# Side-chain changes at a nanobody interface with a plant protein

The target is a reverse transcriptase zinc-binding domain-containing protein from *Brachypodium distachyon*.

Target sequence: MDEDINHLMLGCVVSRQIWFSVLDRWEKREWVPGALSTMADWWPSLDAGGRKNRRNLNTAVTLVCWSIWKHRNAVVFDGATPSVSQVLRVISQEGDAWPRQRAS

Starting nanobody (VHH), numbered sequentially rather than by an antibody scheme: QVQLQESGGGLVQAGGSLRLSCTTSGLISDGDILSWFRQAPGEEREFVGAILLEFGLTDYADSVKGRFTISRDNAKNTFYLQMNSLKTEDTAVYYCAALRIYVDGPIPMYYYWGQGTQVTVSS

A model of the two together, with the target as the first chain:
């Protein structure tokens, strides 16, 4: 029942590899979480530089968290093999579709 | 403490429909992941589906895609699993869950589970 959300989202090897790839693309390698990072400390520490940028950052971080969470469900409940590349592909697909979904 | 309680389970014939409800003791945020899982006797728990309303994101297991839909009420204290075209293999205890990822401010993330409701689909 209880699950360590900090490990799921930030600390495990797969999640850290996903964050490295995403944050490298954002040119924010300094934001890559460590194995012992917590959501409560890590997420607020990201310097967005303004309210609009904070909203956009929160949206992007939420999308990554959603994709990590979906992948964990596939691994844990459906027997899928962990795959960083598959998660990154989902993140890219969700990001491309996101403006159309919000416009609807 | 937020508590989740499933209701609406029961006996239904194959091809029929049921709507499960998950009532929360607190308000649901558009930023929450609202999800359903199920467990048949002698099997491991299985993911059914999830939504994240703030961004219009959905995910459903292949076995239920096109037949099951998750939605939420306007008062934000109940969410649903609409199950159509039910099959005998849909027989299981159904569990709702909510994951609070992030809201502005220092609110910790929480994962909440319901206690389960039995759905039985007869042939």
């Amino acid at each position: 029942m209880d699950e360590d959300i900090n490990h799921l989202m930030l600390g495990c090897v797969v999640s850290r590899q996903i964050w490295f790839s995403v944050l490298d693309r954002w040119e924010k390698r300094e934001w890559v979480p460590g194995a012992l990072s917590t959501m409560a400390d890590w997420w607020p520490s990201l310097d967005a530089g303004g309210r609009k940028n904070r909203r956009n950052l929160n949206t992007a971080v939420t999308l990554v968290c959603w994709s990590i969470w979906k992948h964990r469900n596939a691994v844990v409940f459906d027997g899928a093999t962990p795959s960083v590349s598959q998660v990154l592909r989902v993140i890219s697909q969700e990001g491309d579709a996101w403006p159309r979904q919000r416009a609807s | 403490q937020v508590q989740l309680q499933e209701s609406g389970g029961g006996l239904v014939q194959a091809g029929g429909s049921l709507r499960l409800s998950c009532t929360t003791s607190g308000l649901i945020s558009d930023g929450d992941i609202l999800s359903w899982f199920r467990q048949a006797p002698g099997e491991e728990r299985e993911f059914v589906g999830a939504i994240l309303l703030e961004f219009g994101l959905t995910d459903y297991a292949d076995s239920v895609k096109g037949r099951f839909t998750i939605s939420r009420d306007n008062a934000k204290n109940t969410f649903y699993l609409q199950m159509n075209s039910l099959k005998t293999e849909d027989t299981a205890v159904y569990y709702c869950a909510a994951l609070r990822i992030y809201v502005d401010g220092p609110i910790p993330m929480y994962y909440y589970w319901g206690q389960g409701t039995q759905v039985t689909v007869s042939s």

Nothing here is measured: all structures and effects on binding are computed predictions.

## CDR1 at target Trp66 and Trp69

With Ile33→Ser installed, the nanobody is predicted to be a far inferior binder. In the starting design, Ile33 of CDR1 rests against target Trp66 and Trp69, whereas the serine mutant cannot be placed on the target with confidence. A small, polar side chain probably fails to cover the two indole rings as a branched hydrocarbon does. The starting design remains the running best.

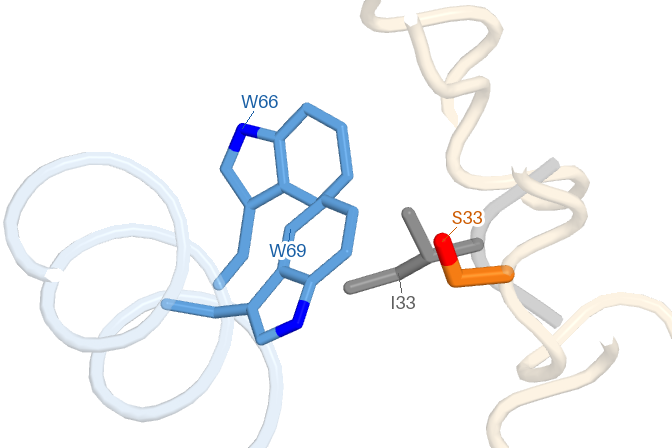
Ile33→Ser beside target Trp66 and Trp69, with the old side chain in gray, the new one in orange and the target's residues in blue. Throughout, dashed lines are the polar contacts of just the one model drawn; only those that persist from model to model count as bonds in the text.

## CDR3 near target Trp43, and CDR2 near target Trp66

The modelled interaction between the target and the Tyr102→Ile mutant suffers greatly. Tyr102, in CDR3, lies against target Trp43 and Asn58, and with isoleucine in its place no reliable arrangement of the complex emerges. The broad aromatic ring may suit this surface better than a compact aliphatic group. Tyrosine is retained.

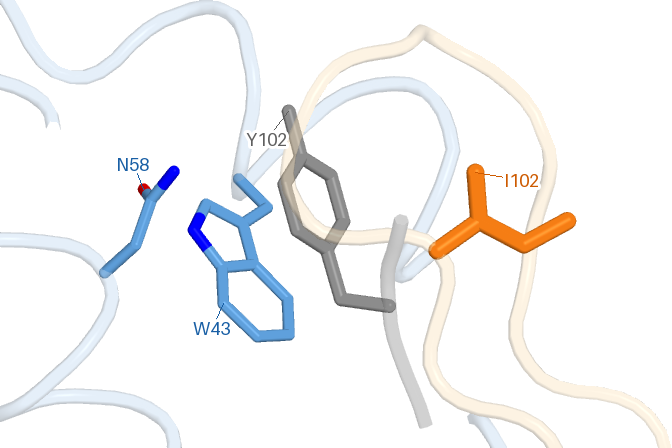
Tyr102→Ile with target Trp43 and Asn58.

Introduced into the running best, Thr58→Leu + Tyr102→Ile produces essentially no net change in predicted binding. Binder position 58, in CDR2, only grazes target Trp66 with either side chain. Ile102 finds no steady partner, and binder Ile101 loses target Cys65. However, binder Val103 now meets target Trp43, and framework Asp62 comes up against the like-charged target Asp78. Comparison with the preceding mutant suggests that Leu58 offsets the cost of Ile102 here, although its own contacts do not show how. The pair is not carried forward.

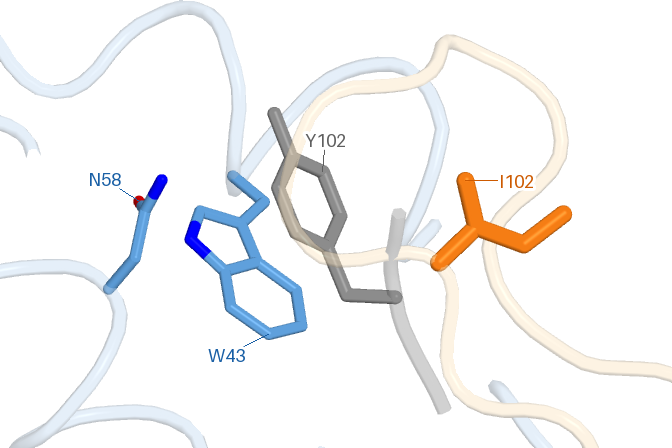
The Tyr102→Ile mutation of the double mutant, with target Trp43 and Asn58.

Carrying Ile101→Val, the nanobody is predicted to be a weaker binder than the running best. Ile101 of CDR3 sits against target Trp43 and Cys65, while the valine mutant has no well-defined position on the target. Valine keeps the β-branch but is one carbon shorter, so it may not reach far enough into this nonpolar patch. The mutation is dropped.

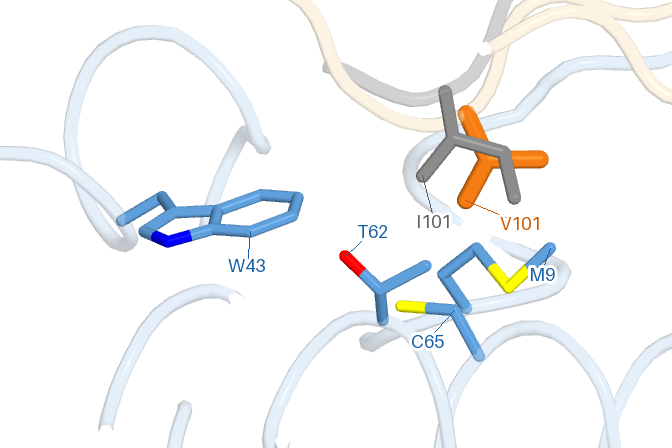
Ile101→Val among target Met9, Trp43, Thr62 and Cys65.

Thr58→Leu on its own is expected to raise affinity for the target. Leucine, like threonine, makes only glancing contact with target Trp66. Elsewhere, binder Ser35 loses its contact with target Trp69, and binder Asp62 approaches target Asp78. Neither shift is obviously favorable, so the contacts leave the gain unexplained. This mutant becomes the running best.

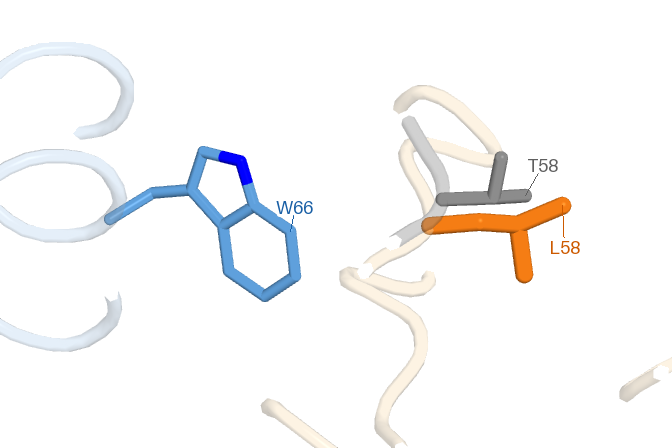
Thr58→Leu next to target Trp66.

Following Leu52→Lys, the nanobody is predicted to bind the target much more weakly. In the running best, Leu52 of CDR2 fits against target Thr62 and Trp66, about one helical turn apart. The lysine mutant yields no confident complex, plausibly because burying a charged amine there would strip it of water without supplying a partner. Leucine stays.

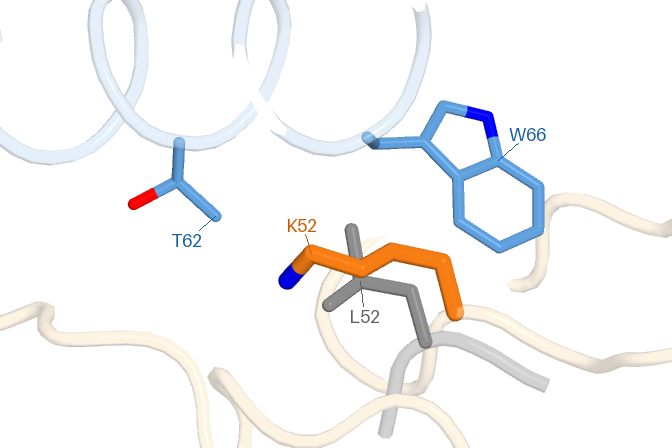
Leu52→Lys with target Thr62 and Trp66.

With Leu52→Phe installed, the model indicates a far inferior binder. The defined contacts with target Thr62 and Trp66 again give way to an uncertain placement. Since phenylalanine is also nonpolar, hydrophobicity alone seems insufficient, and the site probably favors the size and shape of leucine over a larger, rigid ring. The running best is unchanged.

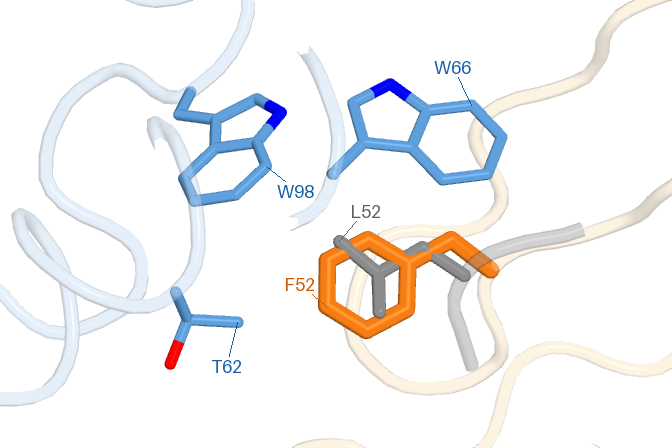
Leu52→Phe with target Thr62, Trp66 and Trp98.

## CDR1 and CDR3 along the target helices

The computed interaction between the target and the Gly31→Tyr + Ile101→Leu mutant benefits greatly. Gly31 of CDR1 has no steady contact with the target, whereas Tyr31 lies across target Asn58 and Thr62. In CDR3, Leu101 keeps the contacts that isoleucine makes with target Trp43 and Cys65. The interface also grows elsewhere: binder Glu46 meets target Phe77, binder Glu54 hydrogen-bonds to target Thr59, and a backbone hydrogen bond links binder Asp62 with target Asp78.

Tyrosine may cover surface that glycine leaves bare, and leucine, which branches farther from the backbone than isoleucine, may settle more easily into its patch. Neither mutation is examined alone, so the credit cannot be divided. Both join Leu58 in the running best.

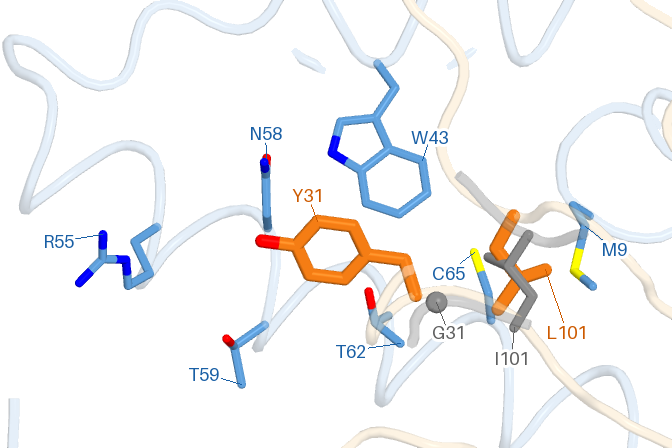
Gly31→Tyr + Ile101→Leu, with target residues including Trp43, Asn58, Thr62 and Cys65.

Introduced into the running best, Leu99→Trp produces a large loss in predicted binding. Leu99 of CDR3 contacts target Ile5 and Trp69, and tryptophan keeps both while also reaching target Leu8. Yet binder Leu101 parts from target Trp43, binder Glu46 leaves target Phe77, and the backbone hydrogen bond between binder Asp62 and target Asp78 disappears. The bulky indole appears to gain its local contact by unseating other parts of the nanobody. Leu99 is kept.

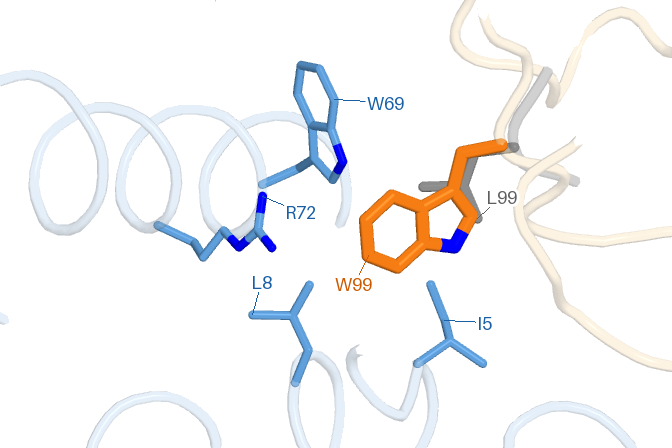
Leu99→Trp among target Ile5, Leu8, Trp69 and Arg72.

Carrying Tyr111→Ile, the nanobody is modelled as a much weaker binder than the running best. Tyr111 of CDR3 hydrogen-bonds to target Glu3 and Trp69. Isoleucine, whose shorter side chain has no hydroxyl, merely brushes the glutamate. The neighboring binder residue Tyr110 also loses its hydrogen bond to target Asn6 and its contact with target Met39. Tyr111 thus seems to hold this stretch of the loop in place, and it is retained.

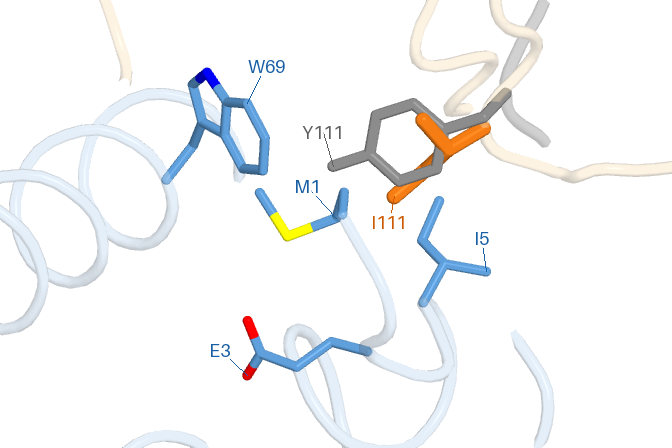
Tyr111→Ile with target Met1, Glu3, Ile5 and Trp69.

## The helical face from target Thr62 to Lys70

Leu52→Arg + Tyr111→Trp in the binder is expected to lower affinity sharply. In the running best, Leu52 rests on target Thr62 and Trp66 and Tyr111 bonds to target Glu3 and Trp69, but the double mutant cannot be positioned reliably. Arginine brings charge and bulk to a largely nonpolar site, while tryptophan removes the phenolic hydroxyl. Either could be responsible, and neither is carried forward.

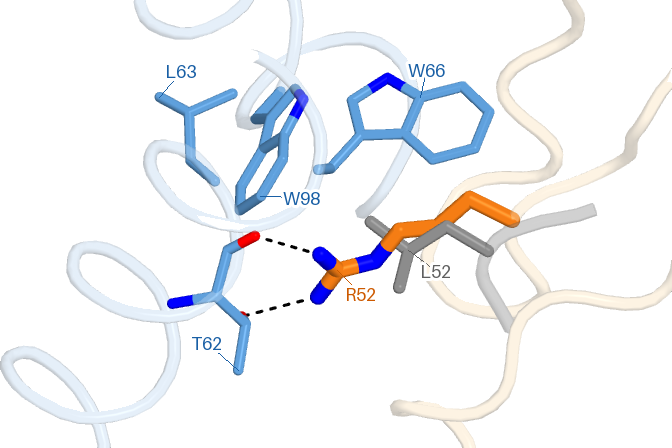
The Leu52→Arg mutation of the double mutant, with target Thr62, Leu63, Trp66 and Trp98.

Following Leu52→Asp, the nanobody binds far more weakly in the prediction. No dependable complex replaces the one in which leucine meets target Thr62 and Trp66. A short, strongly hydrated carboxylate is a poor cover for an indole ring. With positive, negative and aromatic replacements all faring badly, the simplest inference is that this site needs an aliphatic side chain of about leucine's size. Leu52 remains.

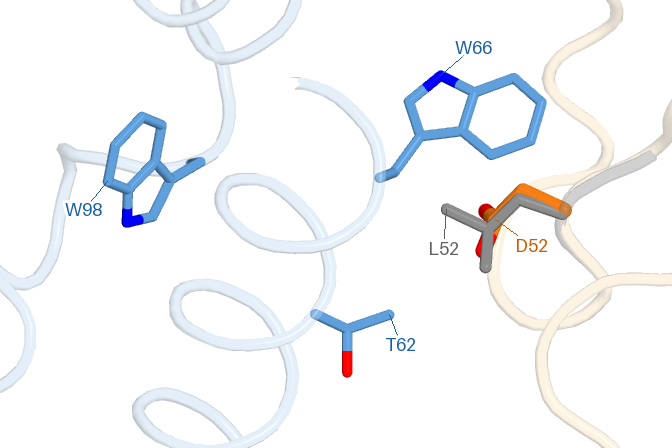
Leu52→Asp with target Thr62, Trp66 and Trp98.

With Asp59→Ala installed, the nanobody is expected to be an inferior binder. Asp59 of CDR2 touches target Trp66 and Lys70, and alanine preserves both contacts. The losses lie elsewhere: binder Glu54 no longer hydrogen-bonds to target Thr59, and binder Tyr110 gives up its contact with target Ile5 and its hydrogen bond to target Asn6. A carboxylate near the target lysine may help orient the nanobody, although no salt bridge is evident. Aspartate is kept.

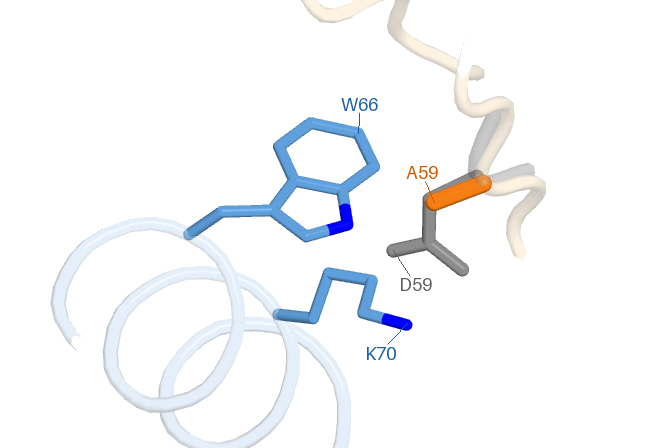
Asp59→Ala beside target Trp66 and Lys70.

## The CDR3 tip and the edge of CDR2

The predicted interaction between the target and the Leu101→Trp mutant suffers severely. Tryptophan keeps leucine's contacts with target Trp43 and Cys65 and adds target Met9 and Met39. At the same time, binder Glu54 loses its hydrogen bond to target Thr59, and binder Tyr110 loses its contact with target Ile5 and its hydrogen bond to target Asn6. Taken with the earlier valine mutant, this suggests a pocket of limited size, which valine underfills and tryptophan enters only by displacing other parts of the interface. Leu101 stays.

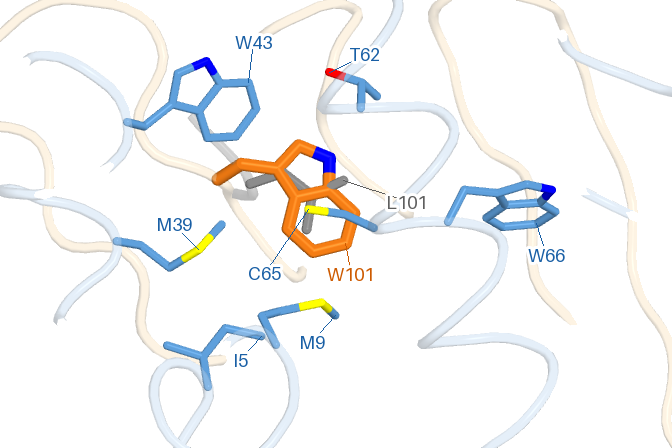
Leu101→Trp, with target residues including Met9, Met39, Trp43 and Cys65.

Introduced into the present running best, Tyr102→Ile produces a large loss in computed binding. Both side chains contact target Trp43, and binder Met109 gains a contact with target Met39. However, binder Tyr110 no longer lies against target Asn6 and Met39, and binder Glu46 separates from target Phe77. Simply touching the target tryptophan appears insufficient, and the aromatic ring may also govern how CDR3 is seated. The mutation is not adopted.

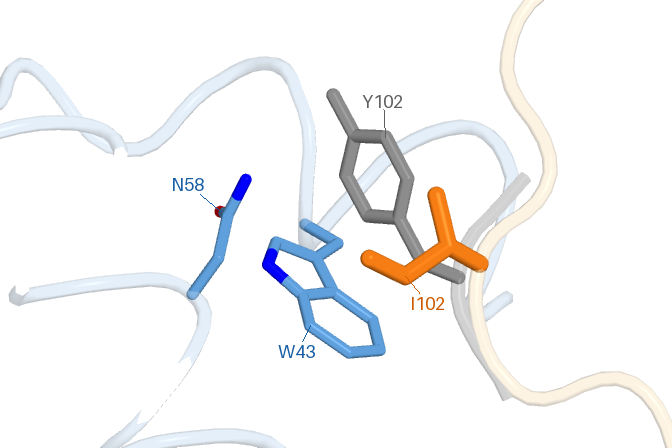
Tyr102→Ile near target Trp43 and Asn58.

Carrying Phe55→Arg, the nanobody is predicted to be a stronger binder than the running best. Phe55 of CDR2 leans on target Trp98 and Arg102, whereas the arginine only skims target Leu63, Glu94 and Asp96. In CDR3, binder Pro108 gains a contact with target Ala40. A positive charge near two acidic residues may be favorable, but such light contacts make this explanation tentative. The mutant becomes the running best.

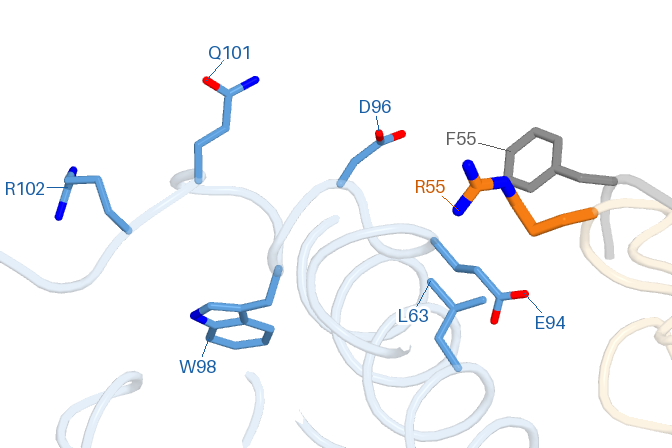
Phe55→Arg among target Leu63, Glu94, Asp96, Trp98, Gln101 and Arg102.

Tyr102→Ile in the binder that now carries Arg55 is expected to lower affinity substantially. Here tyrosine contacts target Trp43 and Pro44, while isoleucine keeps the tryptophan but exchanges the proline for target Asn58. Binder Pro108 loses target Ala40, and binder Tyr110 loses both its hydrogen bond and its packing with target Asn6. Once more the effect spreads along CDR3, consistent with a role for the ring in positioning the loop. Tyr102 is retained.

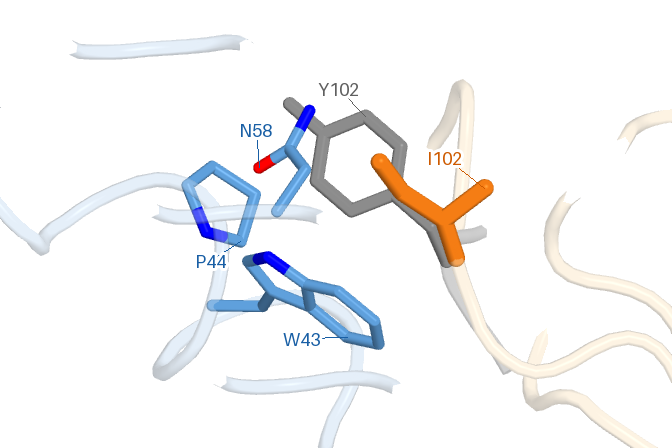
Tyr102→Ile with target Trp43, Pro44 and Asn58.

Following Ile51→Met, the nanobody is predicted to bind about as strongly as before. This CDR2 position makes only marginal contact with target Trp66 as either isoleucine or methionine. Exchanging one nonpolar side chain for another of similar size probably alters little of the surface presented to the target. The running best keeps Ile51.

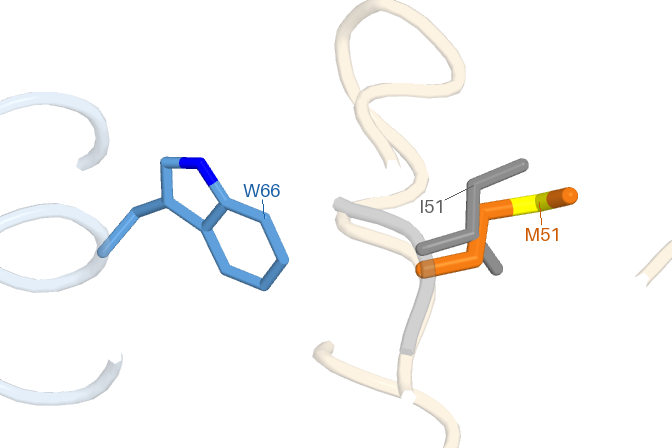
Ile51→Met next to target Trp66.

## The interface as a whole

The best design overall carries Gly31→Tyr + Phe55→Arg + Thr58→Leu + Ile101→Leu. It is predicted to bind far better than the starting nanobody, and its interface is modelled with confidence.

Final sequence: QVQLQESGGGLVQAGGSLRLSCTTSGLISDYDILSWFRQAPGEEREFVGAILLERGLLDYADSVKGRFTISRDNAKNTFYLQMNSLKTEDTAVYYCAALRLYVDGPIPMYYYWGQGTQVTVSS

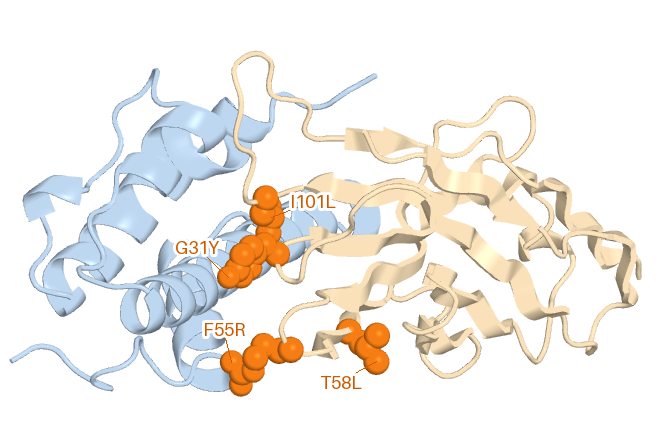
The whole final complex, with the target in pale blue, the binder in pale orange and the side chains that differ from the start as orange spheres.

The predictions favor a binder that covers target Trp66 and Trp69 with closely fitting nonpolar side chains. Binder Ile33, Ala50, Leu52, Leu57 and Leu99 provide this cover, and framework Phe37 and Phe47 extend it to target Phe77. Medium-sized aliphatic residues are preferred at binder positions 33, 52 and 99, and also at 101, where leucine meets target Met39, Trp43 and Cys65.

Around this core, the predictions favor tyrosines. Binder Tyr111 hydrogen-bonds to target Glu3 and Trp69, and binder Tyr102 lies on target Trp43 and Pro44. Binder Tyr31 and Tyr110 combine packing with hydrogen bonds to target Asn58 and Asn6, respectively, although neither is varied alone. In CDR2, aspartate is preferred to alanine at position 59, arginine to phenylalanine at 55 and, for reasons the contacts do not reveal, leucine to threonine at 58.

The changes to avoid, according to the predictions, are a small polar residue at binder position 33, a charge or an aromatic ring at 52, valine at 101, and isoleucine in place of Tyr102 or Tyr111. Tryptophan is likewise disfavored at 99 and 101, where it touches more of the target locally but costs contacts across the rest of the interface.